Side-chain substitutions in a minibinder against a SpoU-type methyltransferase

The target is a bacterial tRNA/rRNA methyltransferase SpoU type domain-containing protein.

Target sequence: MKKYVILHNIRSRHNVGAIFRTCDGAGVSKIFLTGYTPAPIDRFGRVVGEIKKTSLGASEMVEWEQTDDARSIIRLLQDKGAIVVAVEQAPNSISLYDFDEPKNIAYVFGNEITGVESEVLAECDGIIEIPMAGQKESLNVSSTVAIVLFQKPA

Starting binder sequence: GTVIILYPRDVRPGQGLMVVYEEWSDDEDDWHRVVLLLYYNEDDDRAILIVKVYLRRGDKVERATRELYYRPDDTIRVRIIQEGDRVTVRV

The predicted pose of the binder on its target:
Amino acid sequence: MKKYVILHNIRSRHNVGAIFRTCDGAGVSKIFLTGYTPAPIDRFGRVVGEIKKTSLGASEMVEWEQTDDARSIIRLLQDKGAIVVAVEQAPNSISLYDFDEPKNIAYVFGNEITGVESEVLAECDGIIEIPMAGQKESLNVSSTVAIVLFQKPA
Amino acid sequence: GTVIILYPRDVRPGQGLMVVYEEWSDDEDDWHRVVLLLYYNEDDDRAILIVKVYLRRGDKVERATRELYYRPDDTIRVRIIQEGDRVTVRV
Repeated sequence: MKKYVILHNIRSRHNVGAIFRTCDGAGVSKIFLTGYTPAPIDRFGRVVGEIKKTSLGASEMVEWEQTDDARSIIRLLQDKGAIVVAVEQAPNSISLYDFDEPKNIAYVFGNEITGVESEVLAECDGIIEIPMAGQKESLNVSSTVAIVLFQKPA
Repeated sequence: GTVIILYPRDVRPGQGLMVVYEEWSDDEDDWHRVVLLLYYNEDDDRAILIVKVYLRRGDKVERATRELYYRPDDTIRVRIIQEGDRVTVRV
């Protein structure tokens, strides 16, 4: 089983760090940082301290790659045999509780406010959502990542 | 061939269904995948089936997508037929 994570247009370095820690714990094979998602190493080769700190060093343990184009990464992973799903609230989504996780899977997580844009969603194989029982329509993205990546016991 | 049967009455908004069918060659170089996504559209009062087919042969991946519409009381039969290098999905 191989798991991949695409972080598309995540704004918060704190969220990125938390997600790296979660991905390390879940055994994620690689993290793709797309769009304007900040990377653990800046363009001058320097460690981004906030991401290192919030990841508890996981940003140095999990393989990652930075690129502008989420759609190209989605197609690449599909060509290698992965199923790629976005995590969003949508009428055309599948409940996480009814989702049968494939052996090779990639999850796309989007901007904290605006989610994943339609062009990127259209490239995915599907959309999964975490059903909400309360008044809030969404969770913090780092919490969403944790729920999705630990949907089954390790 | 493989037959997958879907029931549109089993889906609601936010509670769609995804079925993934895959076959891989022994040395991982060739494979095919059929992704079936079935969901309900409240605005149109109908179910929508999206069929995505991927075929890897050598270094080339072919893909096709179809969108189909059903009533809640329909039964959907998806037949996946492999004949040598060709994969046919009949709905």

All structures and binding outcomes here are computed predictions, not measurements.

Candidate 1. What does Y39N, in strand 3, do to the starting binder?

Prediction: The effect is negative, and the starting design remains the current lead. Binder Tyr39 rests against target Asn92. Asparagine keeps that contact and adds a hydrogen bond to the Asn92 backbone, which suggests that the broad aromatic ring is worth more here than the extra bond.

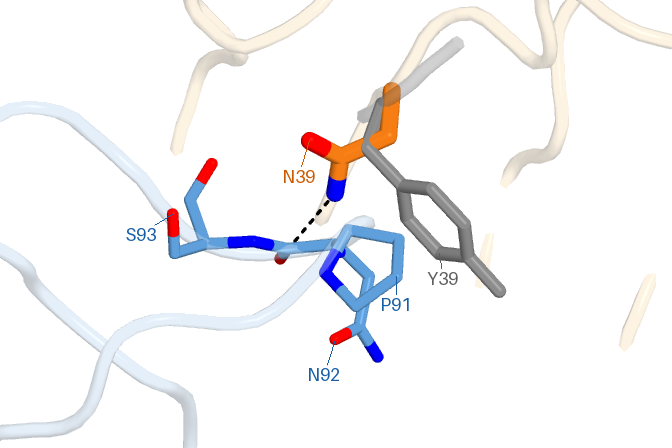
Y39N near target Pro91, Asn92 and Ser93, with the old side chain in gray, the new one in orange and target residues in blue. In every panel, a dashed line is a polar contact in that particular model; a bond that most other predictions lack is treated as absent in the text.

Candidate 2. How does the binder fare with V20I/V91I, in strand 2 and at the chain's end?

Prediction: The effect is positive, and this becomes the current lead. Binder Ile20 keeps valine's contact with target Ile83 and, being one carbon larger, also reaches Pro102. Binder position 91 has no lasting target contact in either form. Fuller hydrophobic packing at position 20 is a plausible cause, but neither substitution is tested alone.

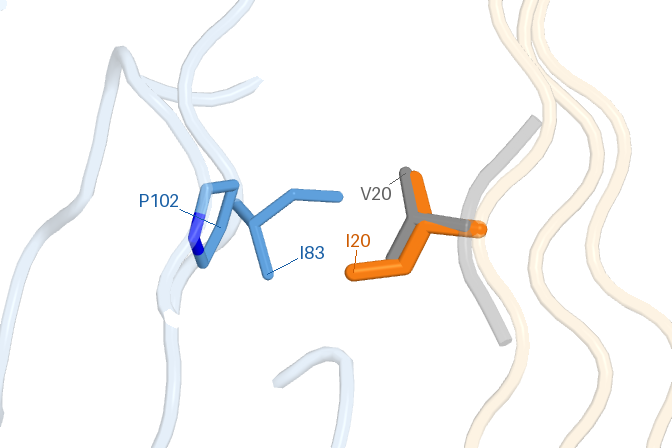
V20I beside target Ile83 and Pro102.

Candidate 3. What follows from G14L, in a binder loop?

Prediction: The effect is negative, so glycine stays. Binder Gly14 forms a backbone-to-backbone hydrogen bond with target Pro91, whereas leucine makes no persistent contact. Binder Gly16 also loses its backbone bond to target Ser93. New contacts from binder Gln15 to target Glu129 and binder Tyr54 to target Asp125 do not compensate. The loop probably needs glycine's small size or flexibility to lie along the target backbone.

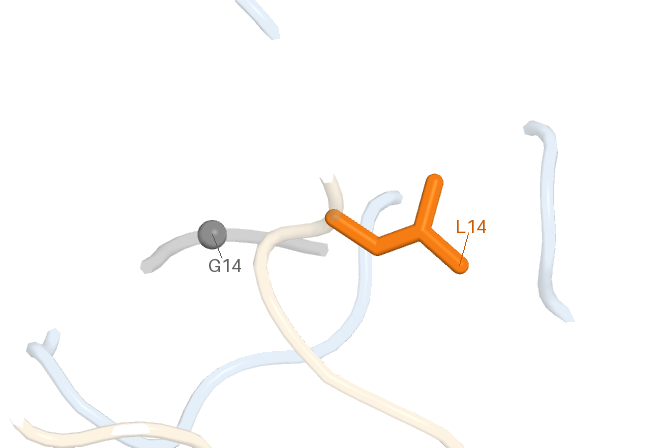
G14L, with the old binder laid onto the new pose.

Candidate 4. What happens with Q15E/W31Q, in that loop and strand 3?

Prediction: A strongly negative effect rules out the pair. Binder position 15 only grazes the target with either residue. Binder Trp31, however, lies against target Asp79 and Gly81, while glutamine merely brushes Gly81, and binder Trp24 loses its own Gly81 contact. Losing this aromatic cover is the likelier cause, though the new charge at position 15 may contribute.

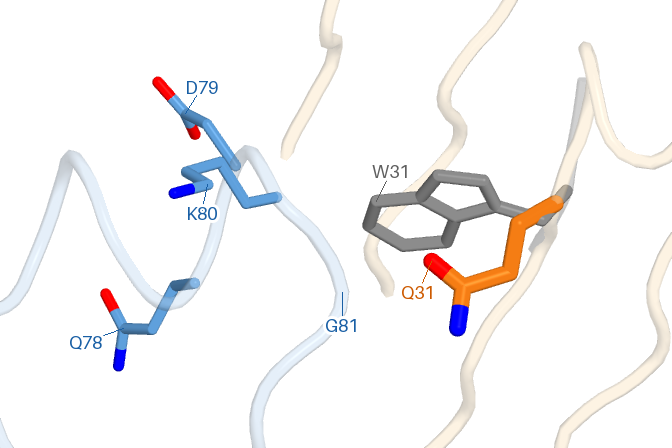
W31Q beside target Gln78, Asp79, Lys80 and Gly81.

Candidate 5. How does Y39N/I81S, in strands 3 and 6, compare with the current lead?

Prediction: Its effect is negative, and neither substitution is kept. Binder Asn39 still touches target Asn92, this time without the hydrogen bond. Binder position 81 has no stable target contact before or after. The result agrees with Y39N alone and leaves the serine's share unknown.

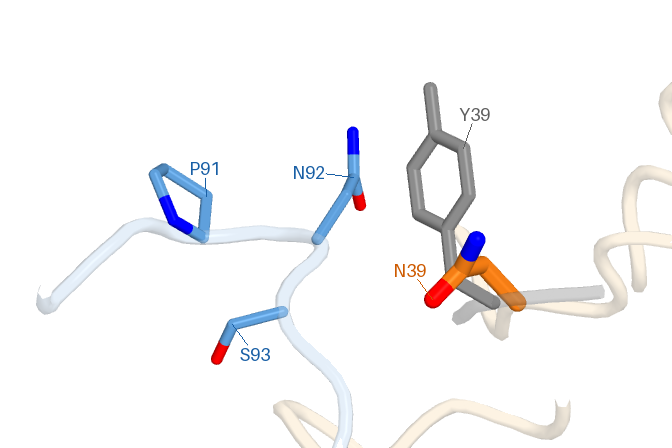
Y39N with target Pro91, Asn92 and Ser93.

Candidate 6. What does H32F, in strand 3, bring?

Prediction: It brings a positive effect, and Phe32 joins the current lead. Neither histidine nor phenylalanine holds a target contact at this binder position, so the contacts do not explain the gain. Neighbouring side chains in a strand point to opposite faces, and phenylalanine might support the binder's fold behind the interface.

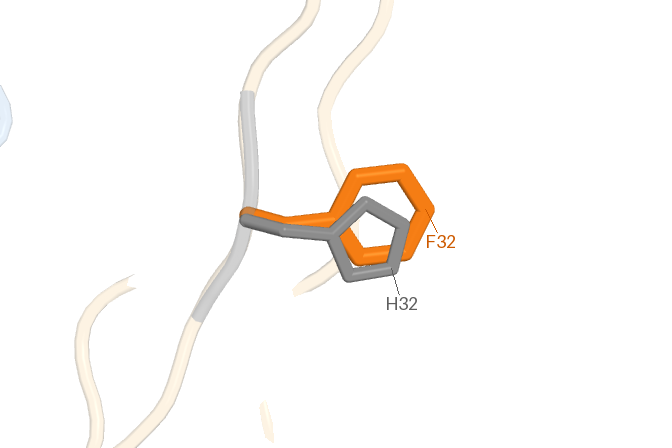
H32F, with no target residue close enough to be drawn.

Candidate 7. What comes of K52I, in strand 4?

Prediction: The effect is negative, and lysine is retained. Binder Lys52 donates a hydrogen bond to the backbone of target Cys124. Isoleucine's side chain cannot, and sits against target Asp125 instead. Binder Leu37 gains contact with target Gly126, but binder Arg63 abandons target Gln78 and Asp79 for a salt bridge with Glu123. The site appears to favor a long hydrogen-bond donor.

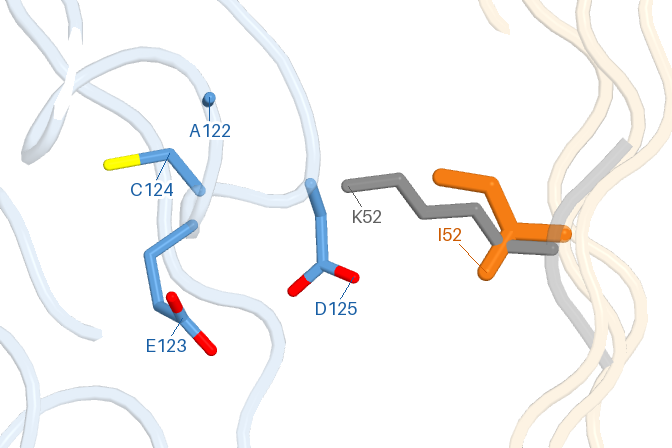
K52I beside target Ala122, Glu123, Cys124 and Asp125.

Candidate 8. How does the design respond to R56M, also in strand 4?

Prediction: The substitution has a negative effect and is dropped. Binder Arg56 hydrogen-bonds to the backbone of target Asp79, a residue that methionine hardly reaches. Binder Trp31 also loses contact with Asp79, and binder Met18 with target Asp125. Methionine offers length without a donor group, so arginine's polar tip is probably what matters.

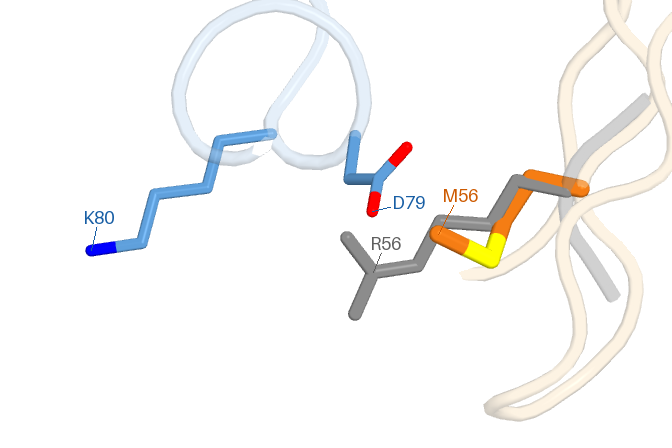
R56M near target Asp79 and Lys80.

Candidate 9. What is the result of R63V, in strand 5?

Prediction: The effect is strongly negative, and the current lead stands. Binder Arg63 lies along target Arg75 despite their like charges, hydrogen-bonds to Gln78 and forms a salt bridge with Asp79. Short, nonpolar valine engages none of these helix residues. Binder Pro13, Met18 and Trp24 lose contacts too, suggesting that this arginine helps seat the wider interface.

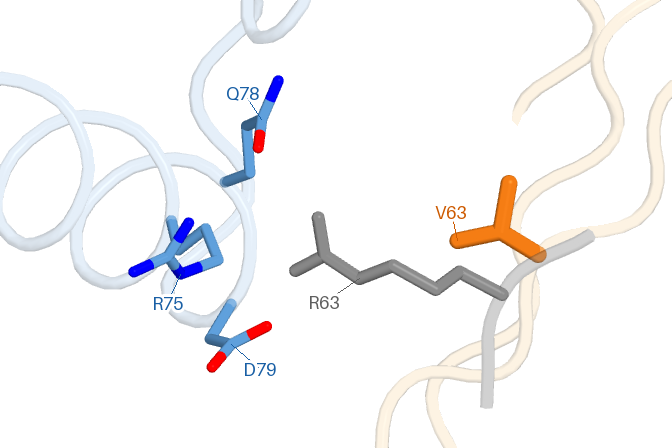
R63V with target Arg75, Gln78 and Asp79.

Candidate 10. What is the result of R33I, in strand 3?

Prediction: The effect is positive, and Ile33 is carried forward. Binder Arg33 hydrogen-bonds to the backbone of target Gly81 and Ala82. Isoleucine gives up those bonds but preserves the packing against Gly81 and Ile83. Meanwhile, binder Glu22 gains packing and a hydrogen bond with target Lys103, and binder Gly14 shifts its backbone bond from target Pro91 to Asn92. A compact, strand-favoring side chain may let the sheet settle better on this nonpolar patch.

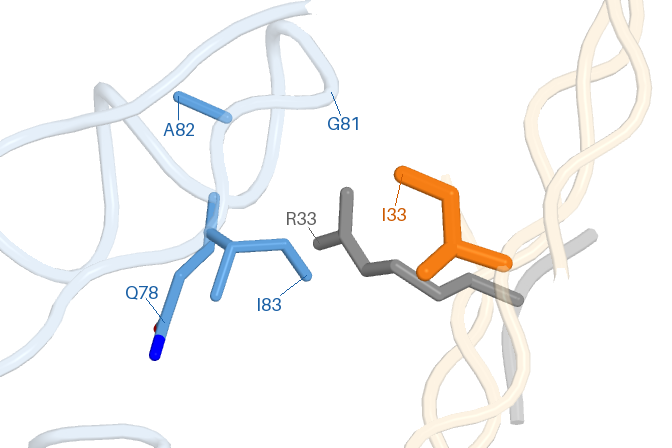
R33I beside target Gln78, Gly81, Ala82 and Ile83.

Candidate 11. Where does L17P/Y39E, in strands 2 and 3, leave the design?

Prediction: The effect is strongly negative, and both are discarded. In the current lead, binder Leu17 skims target Ile94 and binder Tyr39 leans on target Asn92. The candidate cannot be placed reliably on the target, so its contacts are unknown. Proline lacks a backbone amide hydrogen and may disrupt the strand, while glutamate removes a ring that seemed useful earlier. Their contributions cannot be separated.

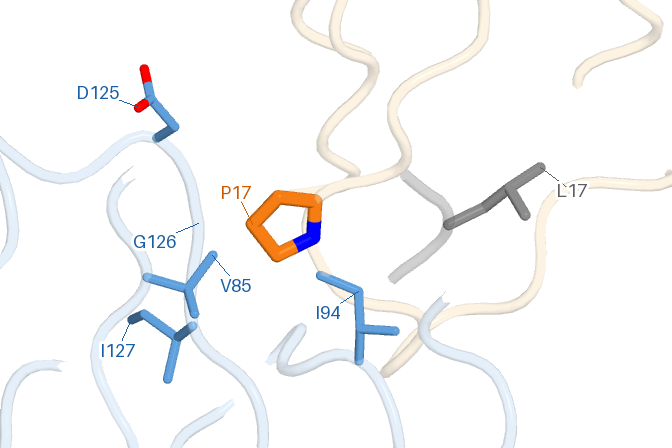
L17P laid onto the earlier design's pose, near target Val85, Ile94, Asp125, Gly126 and Ile127.

Candidate 12. How does K52R, in strand 4, fare?

Prediction: The effect is about neutral, so the current lead keeps Lys52. Both binder side chains hydrogen-bond to the backbone of target Cys124 and form a salt bridge with Asp125. Arginine adds bonds to the backbone of target Ala122 and Glu123 without evident benefit. Taken with K52I, this suggests that a positively charged donor is useful and that either one suffices.

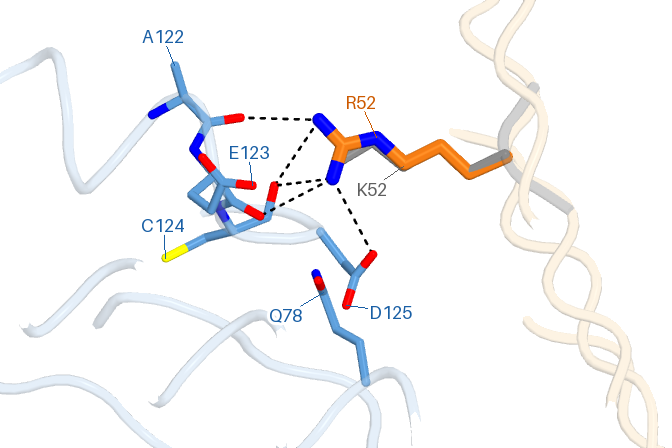
K52R with target Gln78, Ala122, Glu123, Cys124 and Asp125.

Candidate 13. What does W24S/I33L, in strands 2 and 3, do?

Prediction: Together they have a negative effect and are not kept. Binder Trp24 spans target Gly81 and Lys103, and serine holds neither. Binder Leu33 keeps the contact with target Gly81 but misses Ile83. Binder Met18 also parts from target Phe99, and binder Glu22 loses its bond to the Lys103 backbone. The missing ring, leucine's different branching or both could be responsible.

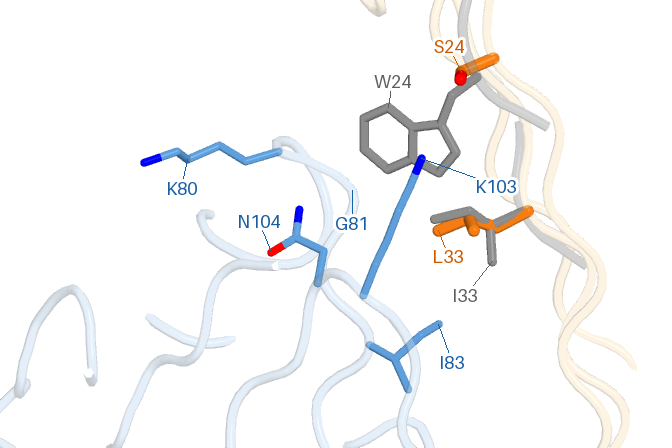
W24S/I33L near target Gly81, Ile83 and Lys103.

Candidate 14. What follows from E22N/V35R, in the same two strands?

Prediction: A strongly negative effect follows, leaving the current lead in place. Binder Glu22 lies against target Pro102 and Lys103 and bonds to the latter's backbone, all of which the shorter asparagine loses. Binder Trp24 and Glu28 also let go of Lys103, breaking Glu28's salt bridge. Binder Val35 lightly touches target Ile83 and Asp125, while arginine there bonds to the Asp125 backbone. The losses around Lys103 may explain the result, though arginine's bulk could also be at fault.

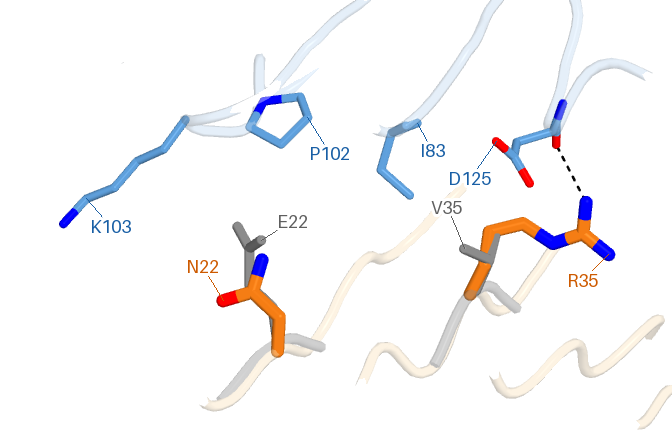
E22N/V35R with target Ile83, Pro102, Lys103 and Asp125.

Candidate 15. How does W31F, in strand 3, compare with the current lead?

Prediction: Its effect is essentially neutral, and Trp31 stays. Either binder ring covers target Asp79, Lys80 and Gly81, although with phenylalanine binder Arg63 no longer rests on target Arg75. Alongside Q15E/W31Q, this suggests that position 31 benefits from an aromatic face without requiring tryptophan itself.

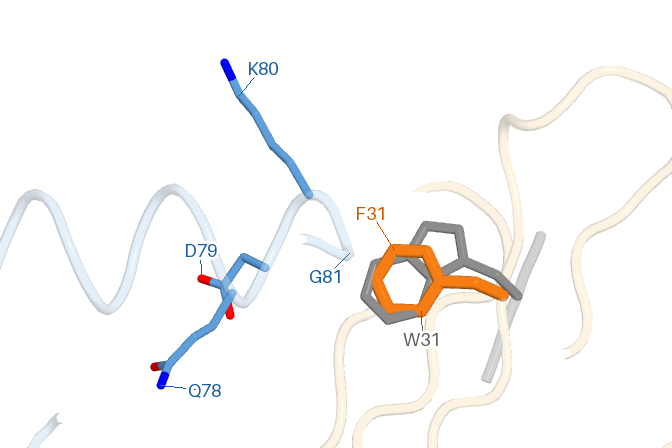
W31F beside target Gln78, Asp79, Lys80 and Gly81.

The best design overall is candidate 10, which carries V20I/H32F/R33I/V91I. Relative to the start, the combined predicted effect is strongly positive.

Final binder sequence: GTVIILYPRDVRPGQGLMVIYEEWSDDEDDWFIVVLLLYYNEDDDRAILIVKVYLRRGDKVERATRELYYRPDDTIRVRIIQEGDRVTVRI

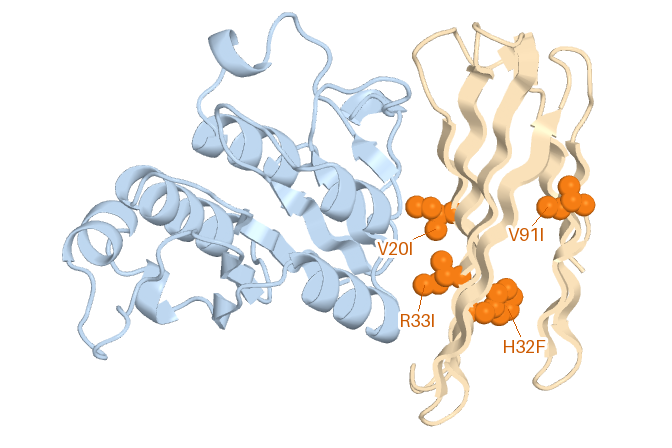
The final complex, with the target in pale blue, the binder in pale orange and side chains that differ from the start as orange spheres.

The predictions favor a binder sheet with a hydrophobic centre: Ile20 and Ile33 against target Ile83, with Ile20 reaching Pro102, and binder Met18 on target Ile94 and Phe99. They favor aromatic rings at binder positions 24 and 31 over target Gly81, and binder Tyr39 against target Asn92, although the evidence for positions 20 and 24 comes from paired substitutions. Away from the interface, phenylalanine is preferred to histidine at binder position 32.

Around that centre, the predictions favor long polar side chains: binder Arg63 for target Gln78 and Asp79, lysine or arginine at binder position 52 for target Cys124 and Asp125, and probably binder Glu22 for target Lys103. Binder Tyr54, never varied, bridges target Gln78 and Asp125. Binder Arg56 is preferred to methionine, though it is not among the final contacts. Binder Gly14 and Gly16 pair backbone to backbone with target Asn92 and Ser93.

The predictions disfavor bulk at binder position 14, small polar replacements for the interface rings, nonpolar residues at 52, 56 or 63, and probably proline within strand 2. Extra hydrogen bonds alone do not ensure better predicted binding.